# Designing a minibinder against the RelE toxin

The target was RelE from Bacillota, the toxin of a toxin–antitoxin addiction module. The sequence used may be just one domain of the protein.

Target sequence: MTRAFIQTAEFSRNWDRLGFDDEDLRLLELDIMKHPDKYPVMQGTGGLRKARVALENKGKSGGARVCYVDFVFAETVYLITVFGKKEKANLSKEERNNIKKVIEALKKSLGGE

The work began from a 79-residue minibinder.

Starting design: MSLKVTVRDSDGNSVTGTVPEGAEKPIHLKVSDNKRATLFYDPEEGRLKAIVRDKDGKELARVTALEGQDEVVIYIVDD

The site centred on the target's first strand, M1 to Q7, with E75 and Y78 contributed by another strand. It was flanked by helical surfaces, one running from D22 to M33 and another from V102 to L110. All structures and outcomes described here were computed, and none was measured in an experiment.

In the starting model, the binder's seventh strand ran antiparallel to the target's first. Binder residues V73, Y75, V77 and D79 made backbone hydrogen bonds to target Q7, F5, R3 and M1, respectively. Away from that strand, binder R8 formed a salt bridge with target D22, and binder L66 lay against target L106. Each candidate carried one new mutation and was compared with the best design so far.

## The paired strand

With D to E at position 79 introduced, the binder's predicted affinity for the target held about steady. This C-terminal residue kept its backbone hydrogen bond to target M1 and its contact with M33, while the longer side chain traded packing on M1 for packing on K34. The two acids appeared interchangeable, and D79 stayed.

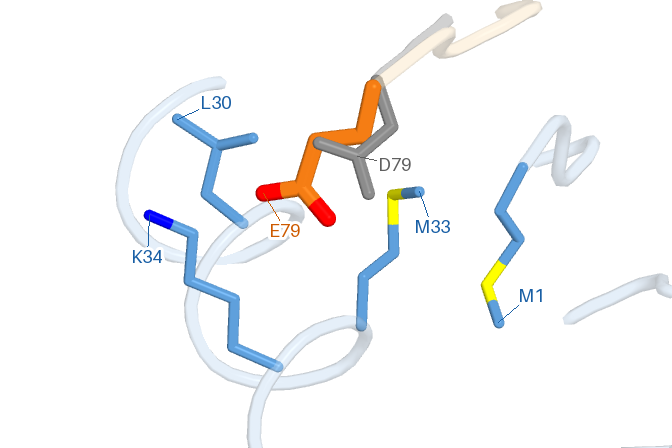
D to E at binder position 79 near target M1, L30, M33 and K34, with the old side chain in gray, the new one in orange and the target's residues in blue. Throughout, dashed lines are the polar contacts of just the one model drawn; a bond that most other predictions lack is treated as absent in the text.

When the binder acquired I to H at position 74, the modelled complex was far less stable. Binder I74 had rested on target I6 in the middle of the paired strand, whereas the histidine candidate could not be placed on the target with confidence. A flat, polar ring was probably a poor substitute for a branched hydrocarbon against this nonpolar partner.

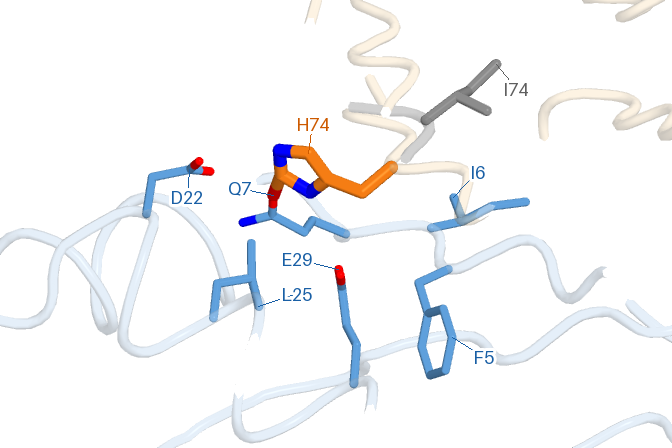
I to H at binder position 74, shown with target F5, I6, Q7, D22, L25 and E29.

The next mutation was I to V at position 76, and the predicted result was a decline in binding. Binder I76, on the same face of the strand as I74, had packed against target A4. The valine candidate had no reliable bound model, so any explanation is tentative, but a side chain one carbon shorter may have left a gap beside the small alanine.

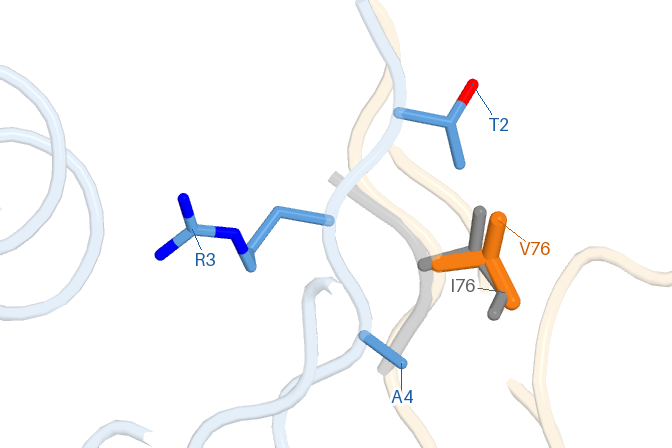
R's neighbours T2 and A4 on the target, together with R3 itself, shown beside I to V at binder position 76.

## The sixth strand and the C-terminal end

The candidate with R to Q at position 62 had a tighter predicted grip on the target. At this position in the binder's sixth strand, both arginine and glutamine only grazed target Y78, S109 and L110. The mutation shortened the side chain and removed a charge, but the contacts did not explain the gain. Q62 was carried forward.

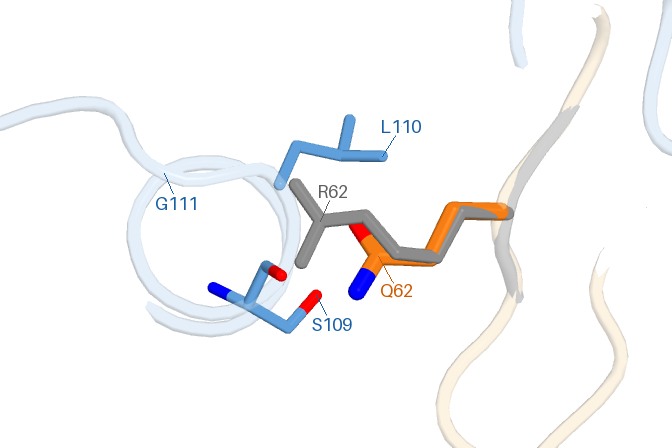
R to Q at binder position 62, shown with target S109, L110 and G111.

For D to E at position 78, computed binding improved on the best design so far. The aspartate had made a hydrogen bond to target T2, and the glutamate packed against that threonine instead. Its extra methylene may have offered a better surface to lie on T2, while a hydrogen bond at an exposed strand end, in competition with water, may have been worth little. E78 joined Q62 in the design.

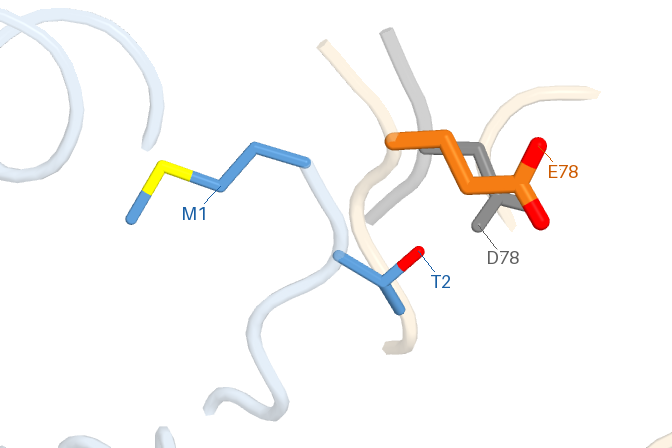
D to E at binder position 78, shown with target M1 and T2.

The modelled effect of D to L at position 79 was strongly unfavorable. The backbone hydrogen bond to target M1 survived, but the side chain left M1 for L30 and M33, and the binder shifted on the target. Leucine may have been drawn toward that nonpolar patch at the expense of the overall fit. Since glutamate had been tolerated, the position seemed to prefer an acid to a hydrophobic side chain.

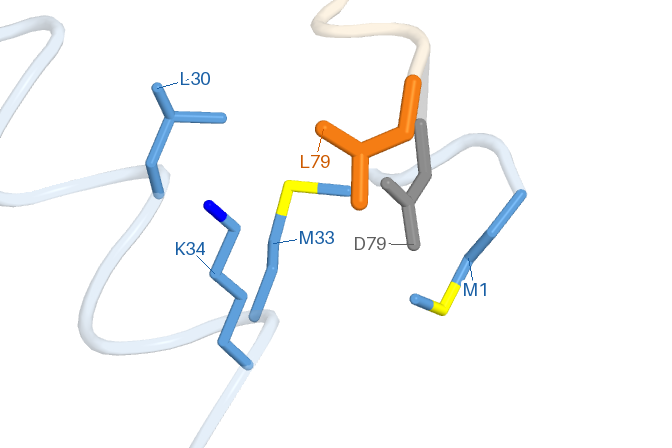
D to L at binder position 79, shown with target M1, L30, M33 and K34.

With A to Y at position 61, predicted affinity fell sharply. The alanine, in the binder's sixth strand, had only brushed target A4, while the tyrosine pressed on T2, R3, A4 and E75. Elsewhere, binder E45 and Q62 gained hydrogen bonds to target S109, and T64 gained one to Y78, but binder I76 lost its packing on A4. The large ring probably crowded the paired strands, and the added contacts did not make up for it.

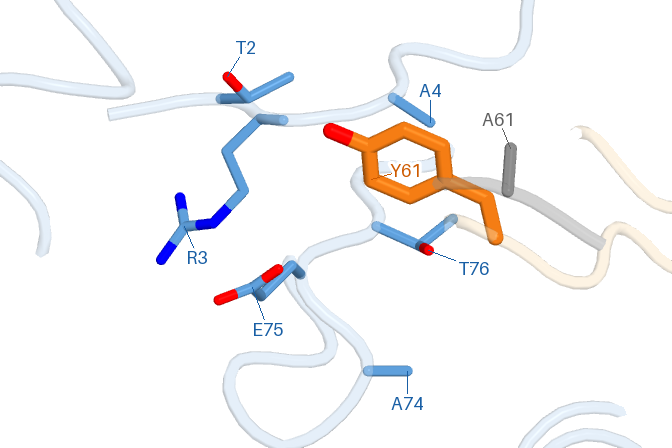
A to Y at binder position 61, shown with target T2, R3, A4, A74, E75 and T76.

Once the binder carried K to M at position 58, the complex was predicted to be less stable. The lysine sat in a binder loop just within reach of target E75, and methionine made no consistent contact with the target. Opposite charges attract even without close packing, so losing that attraction was a plausible cause. K58 was kept.

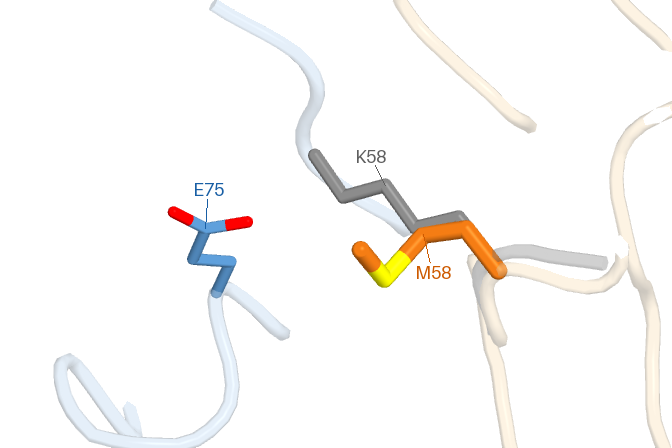
K to M at binder position 58, shown with target E75.

## The helix face and the surroundings of target I6

Another candidate carried Y to R at position 75, and the outcome was a large improvement in predicted binding. In the best design so far, the tyrosine had packed on target E29 and made a backbone hydrogen bond to F5. Arginine preserved both, also lay against L25, and formed a salt bridge with E29. It seemed well matched to this helix, with a hydrocarbon stem for the leucine and a positive tip for the glutamate. R75 was carried forward with Q62 and E78.

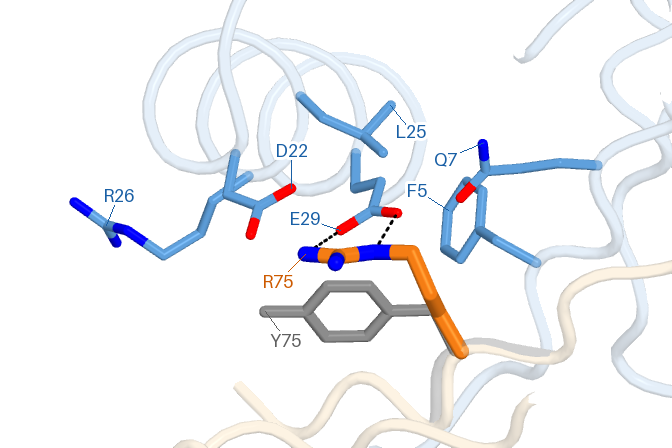
Y to R at binder position 75, shown with target F5, Q7, D22, L25, R26 and E29.

The V to T mutation at position 63 loosened the binder's modelled hold on the target. Valine had reached from the binder's sixth strand to pack on target I6. Threonine, similar in shape but with a hydroxyl in place of one methyl, made a hydrogen bond to target Y78 instead. The nonpolar contact was apparently worth more than the polar one that replaced it.

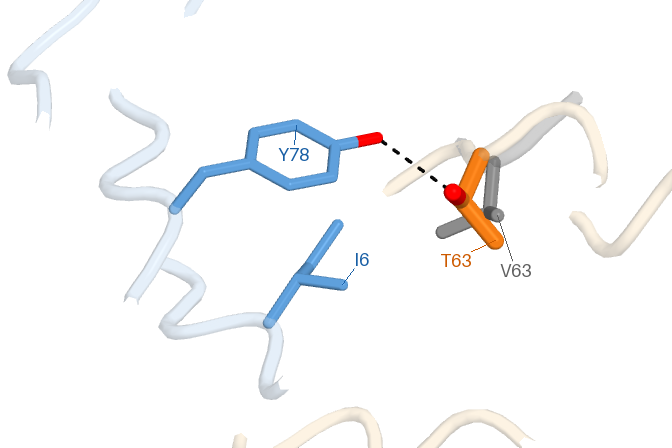
V to T at binder position 63, shown with target I6 and Y78.

For E to Q at position 71, predicted binding remained essentially unchanged. The glutamate, early in the binder's seventh strand, had made only glancing contact with target A9. Glutamine packed against that alanine, but removing the charge and adding this small contact brought no clear benefit, so E71 remained.

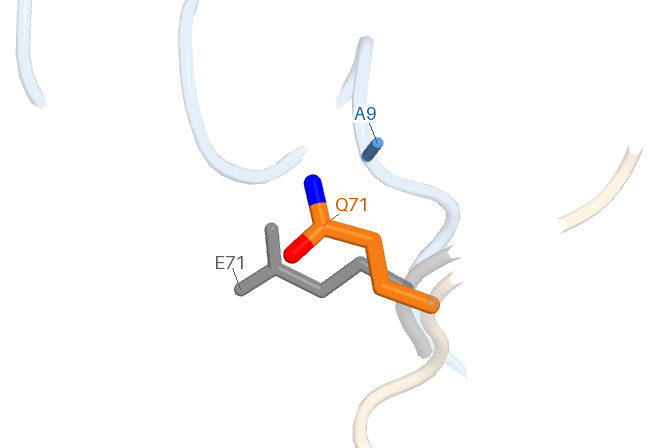
E to Q at binder position 71, shown with target A9.

The computed effect of I to G at position 74 was highly unfavorable. With no side chain, the residue lost its packing on target I6 and scarcely reached either F5 or I6. Binder E45 and Q62 gained contacts with target S109, which did not compensate. Glycine also tends to destabilize a strand. Together with the histidine candidate, this suggested that position 74 needed a sizeable aliphatic side chain.

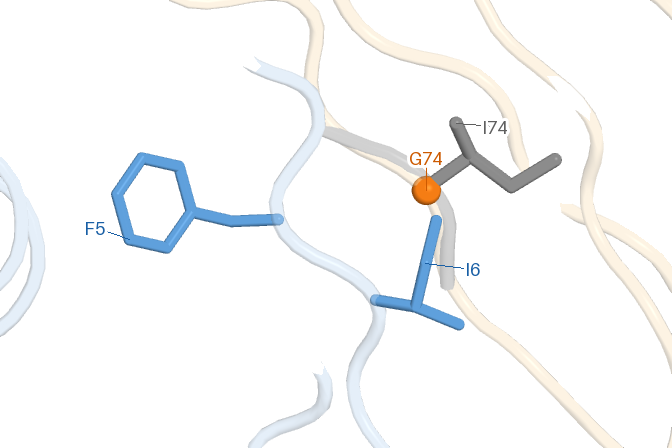
I to G at binder position 74, shown with target F5 and I6.

## The rim and the contacts around target E29

With Q to K at position 62, modelled affinity stayed about level. Like glutamine, lysine touched target Y78, S109 and L110 only lightly. Because it restored a positive charge at no clear cost, the earlier gain from replacing arginine was unlikely to have come from charge alone. Arginine's bulkier tip might have mattered, though the contacts did not show this. Q62 was retained.

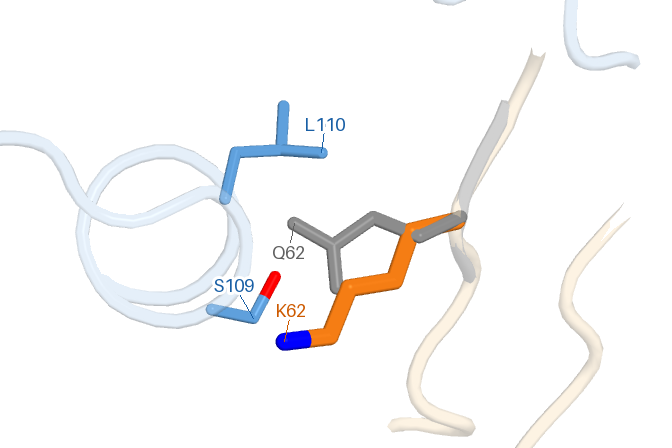
Q to K at binder position 62, shown with target S109 and L110.

When the binder took on R to F at position 75, the predicted complex became much less stable. Phenylalanine kept the backbone hydrogen bond to target F5 and still packed on L25 and E29, but it could not form the salt bridge. Both aromatic residues tried here fared far worse than arginine, which pointed to charge pairing with E29 as the main source of its advantage.

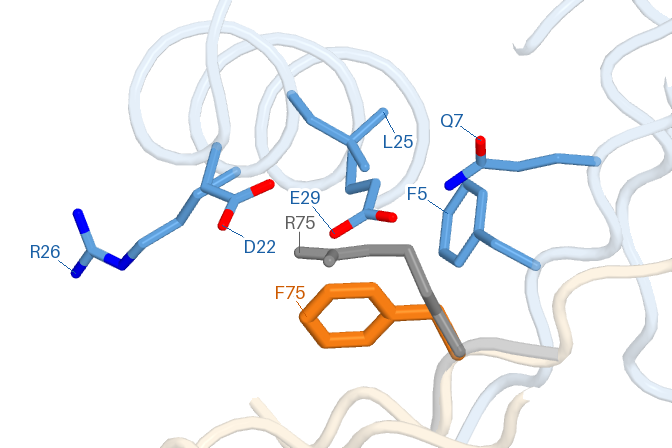
R to F at binder position 75, shown with target F5, Q7, D22, L25, R26 and E29.

A further mutation, E to K at position 71, produced no clear change in predicted binding. Lysine packed on target A9, as glutamine had, where glutamate only skimmed it. Negative, neutral and positive side chains all performed similarly, as might be expected at an exposed edge of the interface. E71 again stayed.

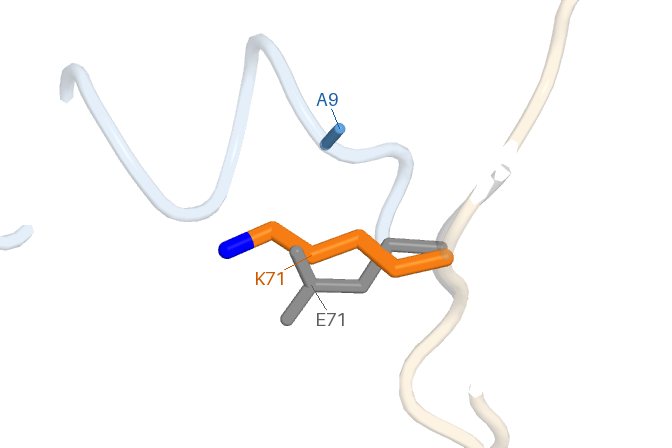
E to K at binder position 71, shown with target A9.

The candidate with V to Y at position 77 was predicted to hold the target about as tightly as before. Tyrosine kept valine's backbone hydrogen bond to target R3 and its packing on F5, E29 and M33, and added packing on L30 and a hydrogen bond to E29. Binder L60 also gained contact with target T2. However, binder R75 lost its packing on L25 and E29, and E78 lost its packing on T2. The gains and losses appeared to cancel, and V77 was kept.

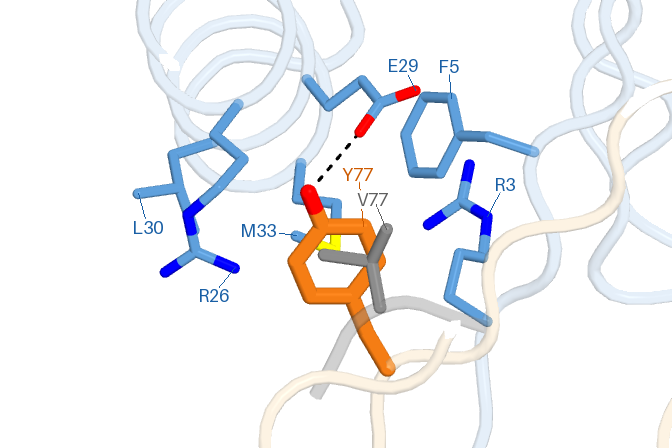
V to Y at binder position 77, shown with target R3, F5, R26, E29, L30 and M33.

## The resulting design and what the target favored

The best design overall carried R to Q at position 62, Y to R at position 75 and D to E at position 78. It was predicted to bind far better than the starting design, and its interface was modelled with confidence.

Final design: MSLKVTVRDSDGNSVTGTVPEGAEKPIHLKVSDNKRATLFYDPEEGRLKAIVRDKDGKELAQVTALEGQDEVVIRIVED

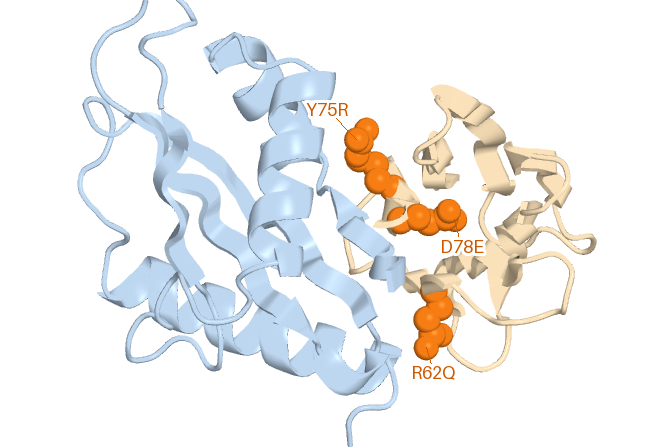
The whole final complex, with the target in pale blue, the binder in pale orange and the side chains that differ from the start as orange spheres.

The predictions favored a binder that paired with the target's first strand through the backbone of positions 73, 75, 77 and 79. On the helix side, they favored arginine at 75, which formed a salt bridge with target E29, and accepted valine or tyrosine at 77 against F5 and M33. On the other face, they favored aliphatic side chains, with binder I74 and V63 on target I6. Isoleucine was also preferred to valine at 76, although its contact with A4 was not evident in the final model. The contacts of binder R8 with target D22 and binder L66 with target L106 persisted but were never tested.

Around the edges, the models preferred glutamate at binder position 78, either acid at 79, lysine at 58 near target E75, and glutamine or lysine at 62, while charge mattered little at 71. They argued against polar or absent side chains facing target I6, an aromatic ring in place of R75, a bulky residue at 61 and leucine at 79. Extra contacts did not improve predicted binding when they came at the cost of existing packing along the paired strand.